The starting design was an antibody Fv, made of a heavy and a light variable domain, set against a high-potential iron-sulfur protein from Gammaproteobacteria.

Target sequence: MEPDQSTGEQPTESSAADADADAADAQAGSQDASANETQPKLSEDSPQAKRLAYVHDADDVIASEQPRYEEGQQCTNCQLYQGTPDDEWAGCPLFAGKLVKGTGWCNAYAPRSG

Starting design: VH: QVQLQESGPGLVAPSQSLSITCTVSGFSRTYPIANWVRQPPGKGLEWLGMILVDGNTAYNSALKSRLSISKDNSKSQVFLKMNSLHTDDTARYYCARIDSNFDEYWGQGTTLTVSS VL: DIVLTQSPASLSASVGETVTITCRASGNIGRYLAWYQQKQGKSPQLLVYSASNLDDGVPSRFSGSGSGTQYSLKINSLQPEDFGSYYCQHDDAFLNTFGGGTKLEIK

In silico complex, binder last:
Amino acid sequence: MEPDQSTGEQPTESSAADADADAADAQAGSQDASANETQPKLSEDSPQAKRLAYVHDADDVIASEQPRYEEGQQCTNCQLYQGTPDDEWAGCPLFAGKLVKGTGWCNAYAPRSG
Amino acid sequence: QVQLQESGPGLVAPSQSLSITCTVSGFSRTYPIANWVRQPPGKGLEWLGMILVDGNTAYNSALKSRLSISKDNSKSQVFLKMNSLHTDDTARYYCARIDSNFDEYWGQGTTLTVSS
Amino acid sequence: DIVLTQSPASLSASVGETVTITCRASGNIGRYLAWYQQKQGKSPQLLVYSASNLDDGVPSRFSGSGSGTQYSLKINSLQPEDFGSYYCQHDDAFLNTFGGGTKLEIK
Repeated sequence: MEPDQSTGEQPTESSAADADADAADAQAGSQDASANETQPKLSEDSPQAKRLAYVHDADDVIASEQPRYEEGQQCTNCQLYQGTPDDEWAGCPLFAGKLVKGTGWCNAYAPRSG
Repeated sequence: QVQLQESGPGLVAPSQSLSITCTVSGFSRTYPIANWVRQPPGKGLEWLGMILVDGNTAYNSALKSRLSISKDNSKSQVFLKMNSLHTDDTARYYCARIDSNFDEYWGQGTTLTVSS
Repeated sequence: DIVLTQSPASLSASVGETVTITCRASGNIGRYLAWYQQKQGKSPQLLVYSASNLDDGVPSRFSGSGSGTQYSLKINSLQPEDFGSYYCQHDDAFLNTFGGGTKLEIK
């Protein structure tokens, strides 16, 4: 196993993903979100995404390949999603430095408690 | 240089409790997943449980009633506690951490001997 | 819970031989199977993830295959450093069951 070098920041679980209220949905695309989205969106083709079978749309999950998938699961209702259900893109601690899509899914999905 | 180190008591008496600490040192990284694995002398690997960065845990069902895994993200530490120790709990205990790039790191392990 | 059954439990082989180790899952685990190597006195090291993907730095003489409930690890042209124990693992984010292991010894 090769050691990795990292220029990463100290671990932090919060991101500034929450500032957009429902009023931002009245504009197609948010100007403030684009400035705040210097973090790149996770690519479905990246090694990290492939490792966890991440897709941008949970409806694209191939159920025969994903025994843990259940209809209705998506990032917005995953306990790791760092946004509100109204956020189209937000952080996920499994994909540090990248945004995941709220309608997405990966095999590390965990429902919110309660 | 990323290093994981387990530290624990080494020798404990039966019926007592175990506490082992796993510490990550070196370059800072986010480690969303931590696993605990043990290996009795001369035997195979046994998964004990895991903790996610958000505090969510899962445990080996055969050991669940005796295990507790917790963390302190500010110190890059993960803790394993096991109650009601038996001599069968004698093993090398490993911490394995997975970072946000999905690189996997194992400590050297720490030996626990349960003996009167 | 998924149970992984490895075979054989131990295997003797000579340098240069090709060996195959198998792992059977008690239920469908798709591609969520990993293989680990553990050399004597060392921590386990990941070899294969997602059934067939070699981890970085793993020699190409190792290959994993299988899906569903049947999986194999093949080691072509054994080298002296390949002797040790091998474990399959159900590689789920919340369940990480190991197989019983296969000890590979030099003949």

Structures and binding effects alike were predictions from modelled interfaces, not measurements. Numbering runs sequentially along each chain; antibody residues are marked heavy or light, and unmarked residues belong to the target.

The Fv lay across several target loops and a short helical stretch. Heavy Phe102, in CDR-H3, rested against helical Gln48, Arg51 and Leu52 and the loop residue Leu94, while the other heavy-chain loops covered Gln79, Leu80, Pro93 and Leu94. Light Tyr32 hydrogen-bonded to Gln66, and CDR-L3 met Arg68, Ala108 and Ala110. Each design was built on, and compared with, the current lead, initially this one.

Heavy P32I, in CDR-H1, ranked worse. The proline had lain against Leu94, and the variant could not be placed reliably. Isoleucine is also nonpolar, so the cause may have been a shift in loop shape or fit in this setting.

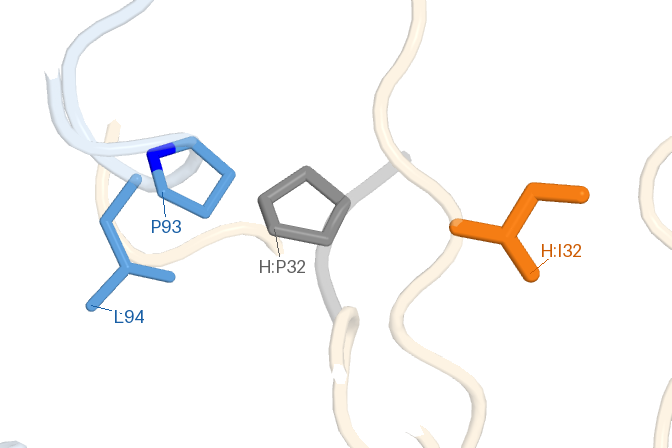
Heavy P32I overlaid on the earlier pose near Pro93 and Leu94, with the old side chain gray, the new one orange and target residues blue. Each close-up shows one of several predicted models, with close polar atoms joined by dashes; the discussion ignores those that don't recur across predictions.

Heavy V53K + heavy S100V + light F94Q was predicted to diminish binding. Heavy Val53 had contacted Pro93, light Phe94 had spanned Arg68, Ala108 and Ala110, and heavy Ser100 had only grazed the target. No dependable pose emerged. Replacing two nonpolar contact residues with polar ones was a plausible cost, though no single change could be blamed.

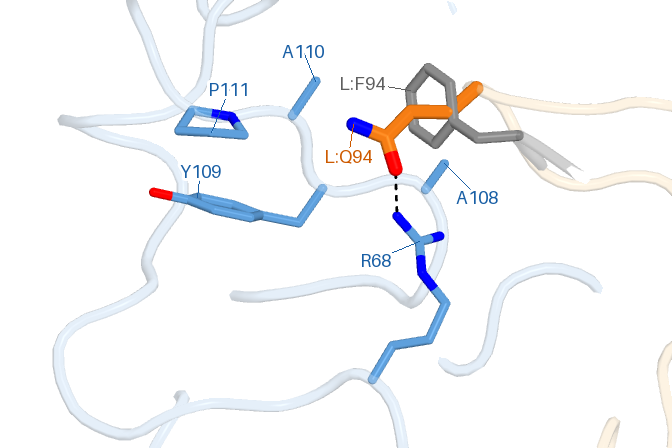
Light F94Q beside Arg68, Ala108 and Ala110.

Predicted affinity was lower for heavy F27G + heavy N56D + light D92S, whose placement was uncertain. Light Asp92 had formed a salt bridge with Arg68, which serine cannot supply, and heavy Asn56 had hydrogen-bonded to Gln79. Heavy Phe27 had no stable target contact, but glycine there may have loosened CDR-H1.

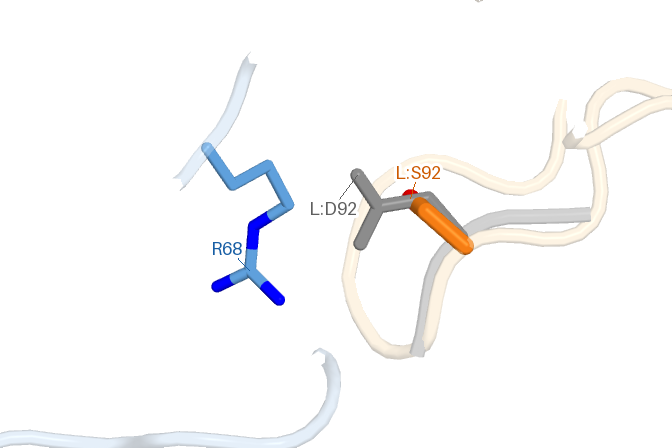
Light D92S near Arg68, overlaid on the earlier pose.

Heavy N101G + heavy F102I + light A93L ranked worse, with no trustworthy model of the complex. Heavy Asn101 had brushed Gln48 and light Ala93 had contacted Ala108. Heavy Phe102 had the most to lose, combining broad side-chain contact with a backbone hydrogen bond to Arg51, but the combination did not separate these effects.

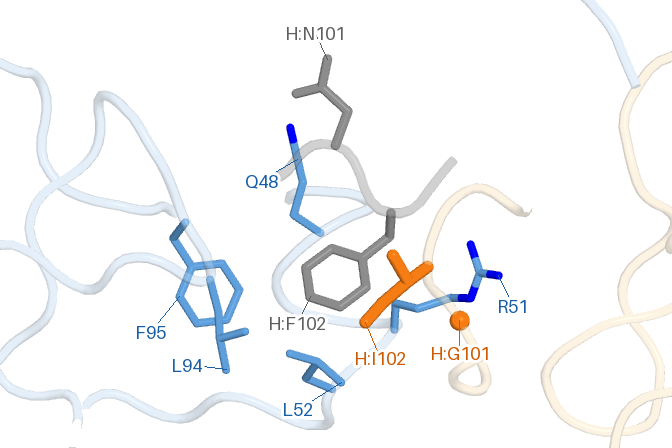
Heavy F102I + heavy N101G overlaid on the earlier pose near Gln48, Arg51, Leu52 and Leu94.

Heavy I98T left predicted affinity about the same and was not kept. Neither side chain at this CDR-H3 position engaged the target consistently. The hydrogen bond from heavy Asn56 to Gln79 disappeared, suggesting that it contributed little.

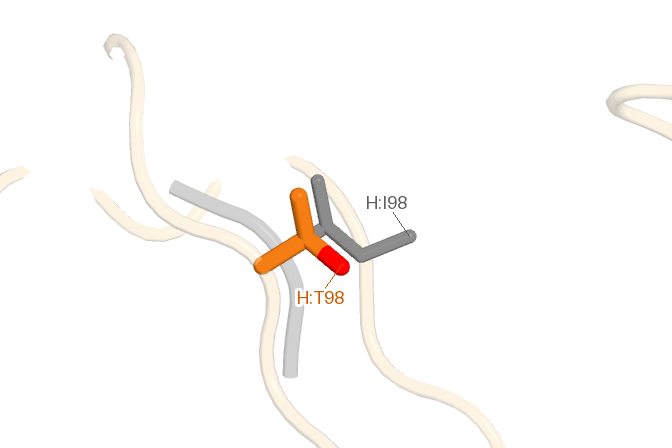
Heavy I98T, with the old binder overlaid on the new pose and no target residue near enough to be drawn.

On its own, heavy F102I was predicted to bind worse and gave no well-defined pose. A flat aromatic ring can cover both leucines and the aliphatic stems of Gln48 and Arg51, whereas a smaller, branched isoleucine probably cannot. Hydrophobicity alone seemed insufficient here.

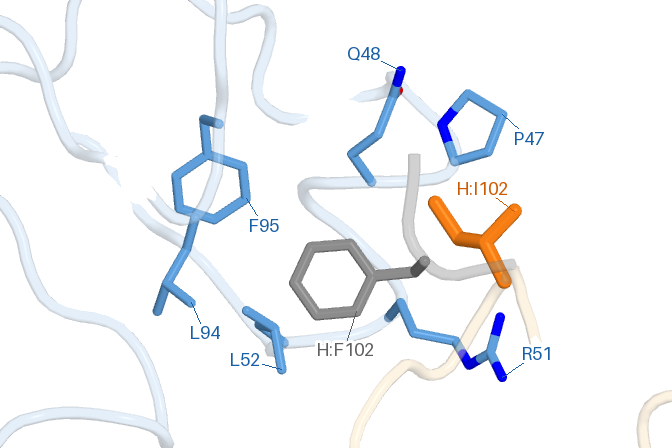
Heavy F102I overlaid on the earlier pose among Gln48, Arg51, Leu52 and Leu94.

The design with heavy L52F + heavy Y105D + light Y49I ranked worse and could not be positioned with confidence. Heavy Leu52 had met Leu80, and the framework residue light Tyr49 had lain against Arg51; heavy Tyr105 had no regular contact. Crowding near Leu80, loss of the ring beside Arg51 or the new charge could each have contributed.

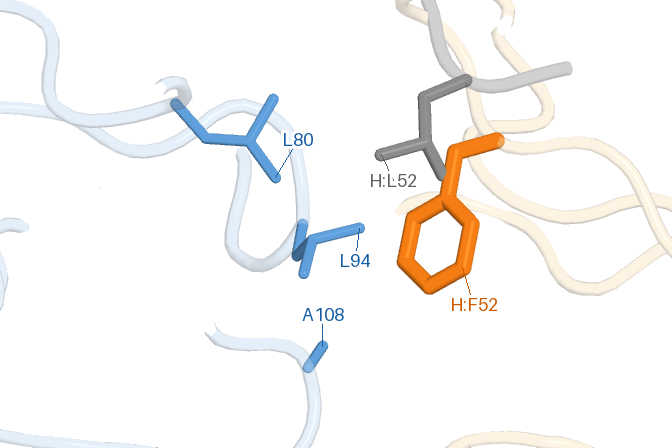
Heavy L52F near Leu80, Leu94 and Ala108.

Light F94W was predicted to boost binding and became the current lead. The phenylalanine had touched Arg68, Ala108 and Ala110. In a shifted pose, tryptophan gave up Arg68, kept Ala110, reached Leu80 and hydrogen-bonded to the backbone of Ala108. Its larger ring and indole NH appeared to suit a site where nonpolar side chains adjoin an available backbone carbonyl. The gain came despite loss of the bond between heavy Asn56 and Gln79.

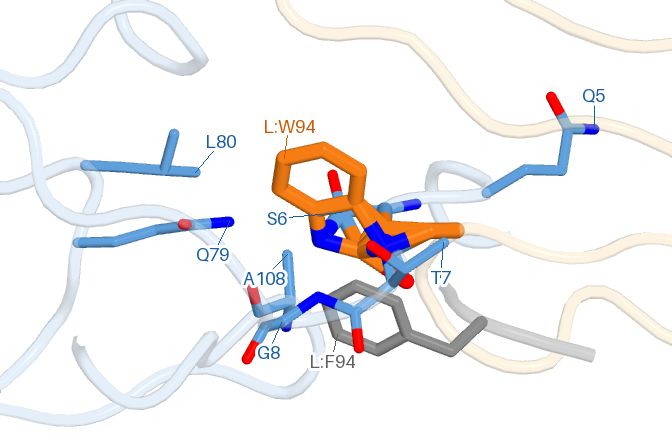
Light F94W beside Gln79, Leu80 and Ala108.

Heavy D54I, in CDR-H2, ranked worse than this new lead. Isoleucine kept the aspartate's contact with Pro93 and added Leu80. As the pose moved, heavy Asn56 regained its bond to Gln79 and heavy Phe102 reached Phe95, but heavy Leu52 lost the contact it now had with Leu94. The contacts gave no clear explanation, and added nonpolar surface did not guarantee improvement.

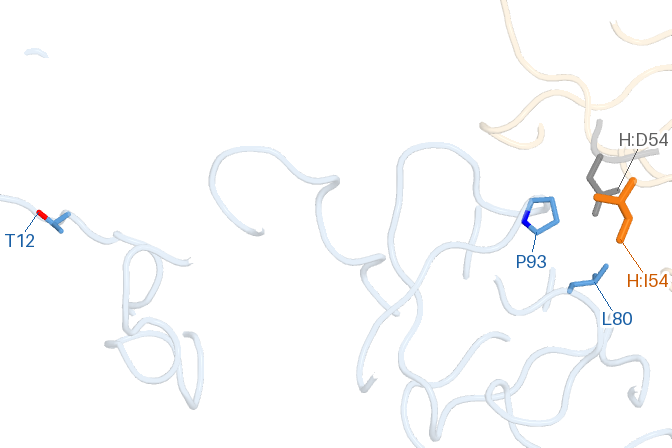
Heavy D54I beside Leu80 and Pro93.

Predicted affinity was far lower with heavy P32G + heavy D54N + light L95Y, and no credible pose was found. In the current lead, heavy Pro32 only skimmed Pro93 and Leu94, heavy Asp54 met Pro93, and light Leu95 had no lasting contact. Such limited contacts hardly explained the drop, which may have reflected altered loop conformations.

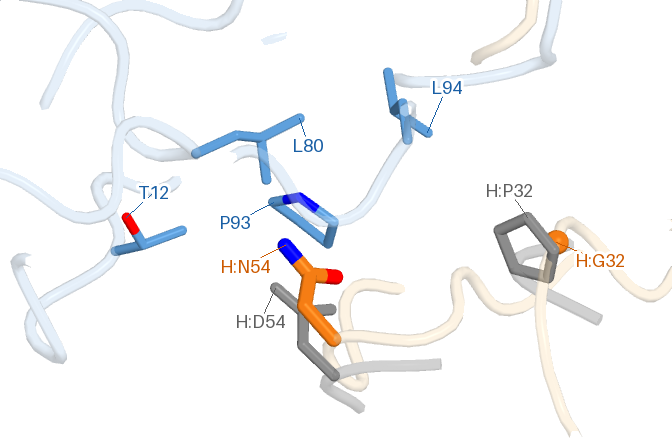
Heavy D54N + heavy P32G overlaid on the earlier pose near Leu80, Pro93 and Leu94.

Heavy P32L + heavy I98T + heavy N101R ranked far worse, leaving the binding geometry unresolved. None of the original residues had more than marginal contact, and heavy I98T had been tolerated in the starting design. Arginine near Gln48 might have been repelled by Arg51, or leucine might have fitted CDR-H1 poorly; neither was tested alone.

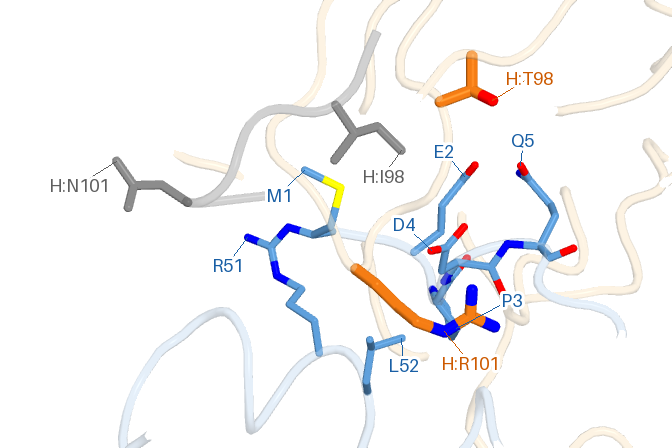
Heavy N101R + heavy I98T overlaid on the earlier pose near Arg51, Leu52 and the target's N-terminal residues.

Light Y49F ranked about level with the current lead, which was retained. Although the pose shifted, phenylalanine lay against Arg51 as tyrosine had, so the hydroxyl appeared dispensable.

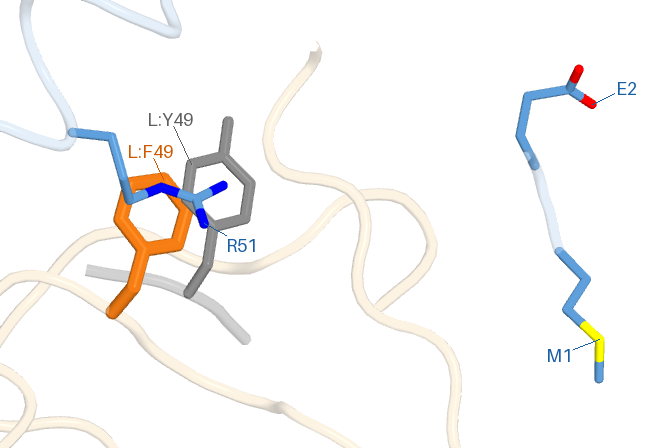
Light Y49F beside Arg51, Met1 and Glu2.

Heavy M50L + light I29L + light G30N was predicted to bind worse, and its placement was unreliable. Heavy Met50 had no persistent contact, while light Ile29 and light Gly30 both grazed Pro67, the latter also Glu65. The changes may have disturbed internal packing or the shape of CDR-L1, which also carried light Tyr32.

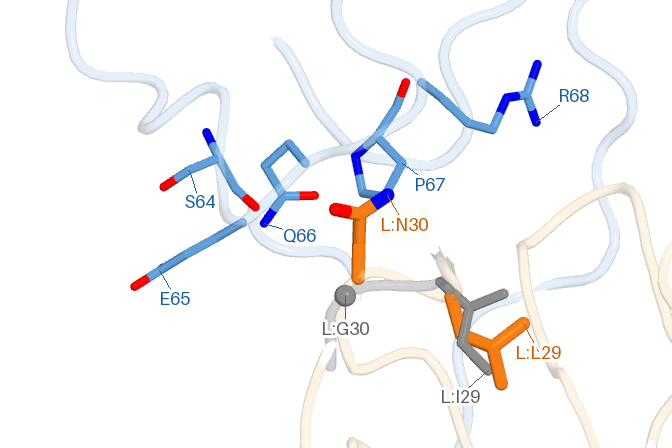
Light G30N + light I29L overlaid on the earlier pose near Glu65, Gln66 and Pro67.

For heavy I98V + heavy S100N + light Y49A, predicted affinity was lower. Heavy position 98 remained out of steady contact, and heavy position 100 traded a faint touch on Gln48 for one on Ala96. Light Ala49 no longer engaged Arg51. The shifted pose brought heavy Pro32 against Leu94 and restored the bond from heavy Asn56 to Gln79. Since phenylalanine had been tolerated at light position 49, losing the ring was a plausible, though unisolated, cause.

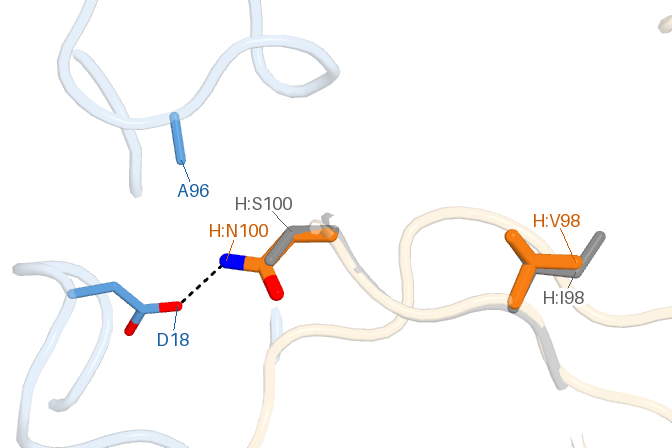
Heavy S100N + heavy I98V near Ala96 and Asp18, with the old binder overlaid on the new pose.

Heavy L52R + light D91N + light D92N was predicted to bind far worse, with no convincing pose. Arginine put a charge where heavy Leu52 had met Leu80 and Leu94, and neutralizing light Asp92 removed the partner charge for Arg68. Light Asp91 had no stable contact. Either of the two disruptions could have been costly.

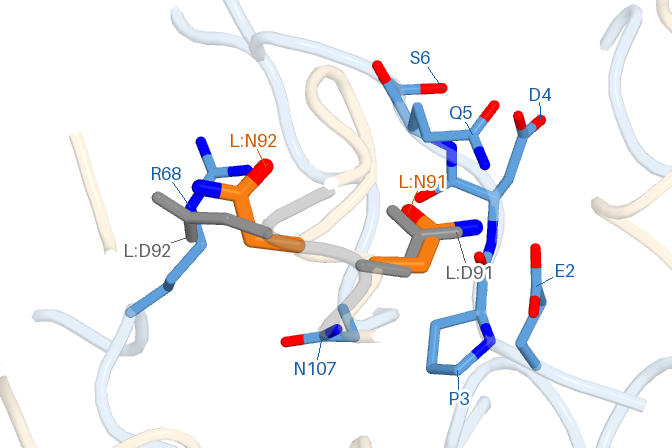
Light D92N + light D91N overlaid on the earlier pose near Arg68 and Asn107.

Heavy P32I + heavy S100E + light A93V ranked far better and became the current lead. The pose shifted, and heavy Ile32 settled against Leu94, which the proline had only skimmed. Light Val93 kept the contact with Ala108 using a larger nonpolar side chain. Heavy Glu100 touched Gln48 and Ala96 only lightly, but neighbouring heavy Asn101 gained a hydrogen bond to Gln48. Credit could not be divided among the changes. Heavy P32I alone had ranked worse in the starting design, so its effect probably depended on its companions or on light Trp94.

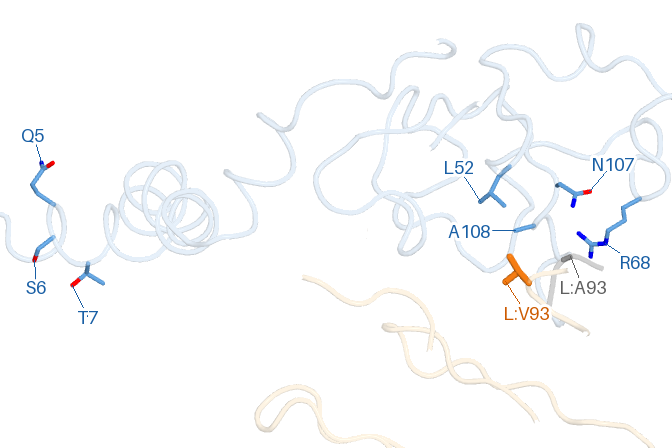
Light A93V near Arg68, Asn107 and Ala108.

This design, carrying light F94W + heavy P32I + heavy S100E + light A93V, was the best overall. It ranked far better than the start, and its interface was predicted with confidence.

Final design: VH: QVQLQESGPGLVAPSQSLSITCTVSGFSRTYIIANWVRQPPGKGLEWLGMILVDGNTAYNSALKSRLSISKDNSKSQVFLKMNSLHTDDTARYYCARIDENFDEYWGQGTTLTVSS VL: DIVLTQSPASLSASVGETVTITCRASGNIGRYLAWYQQKQGKSPQLLVYSASNLDDGVPSRFSGSGSGTQYSLKINSLQPEDFGSYYCQHDDVWLNTFGGGTKLEIK

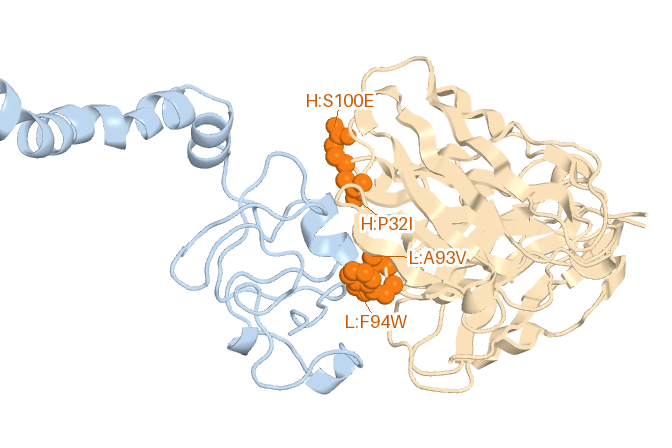
The final complex, with the target pale blue, the binder pale orange and side chains that differ from the start as orange spheres.

For this target, the predictions favored aromatic side chains at the main anchor points: phenylalanine at heavy 102 against Gln48, Arg51 and Leu52, and tryptophan at light 94, covering Leu80 and Ala110 while bonding to the Ala108 backbone. Either tyrosine or phenylalanine served at light 49 beside Arg51. The nonpolar patch of Leu80, Pro93 and Leu94 was best met by aliphatic residues at heavy 32, 33, 52 and 53, and Ala108 by valine at light 93, although heavy Ile32 and light Val93 were favored only in combination with heavy Glu100. The polar partners in the best design were light Asp92 for Arg68, light Tyr32 for Gln66 and heavy Asn101 for Gln48, whereas a bond to Gln79 appeared unnecessary.

The predictions argued most directly against isoleucine at heavy 102 or heavy 54. On weaker evidence from combined changes, they also disfavored positive charges facing the nonpolar patch, loss of the acid opposite Arg68, nonaromatic residues at light 49 and new glycines in the heavy-chain loops.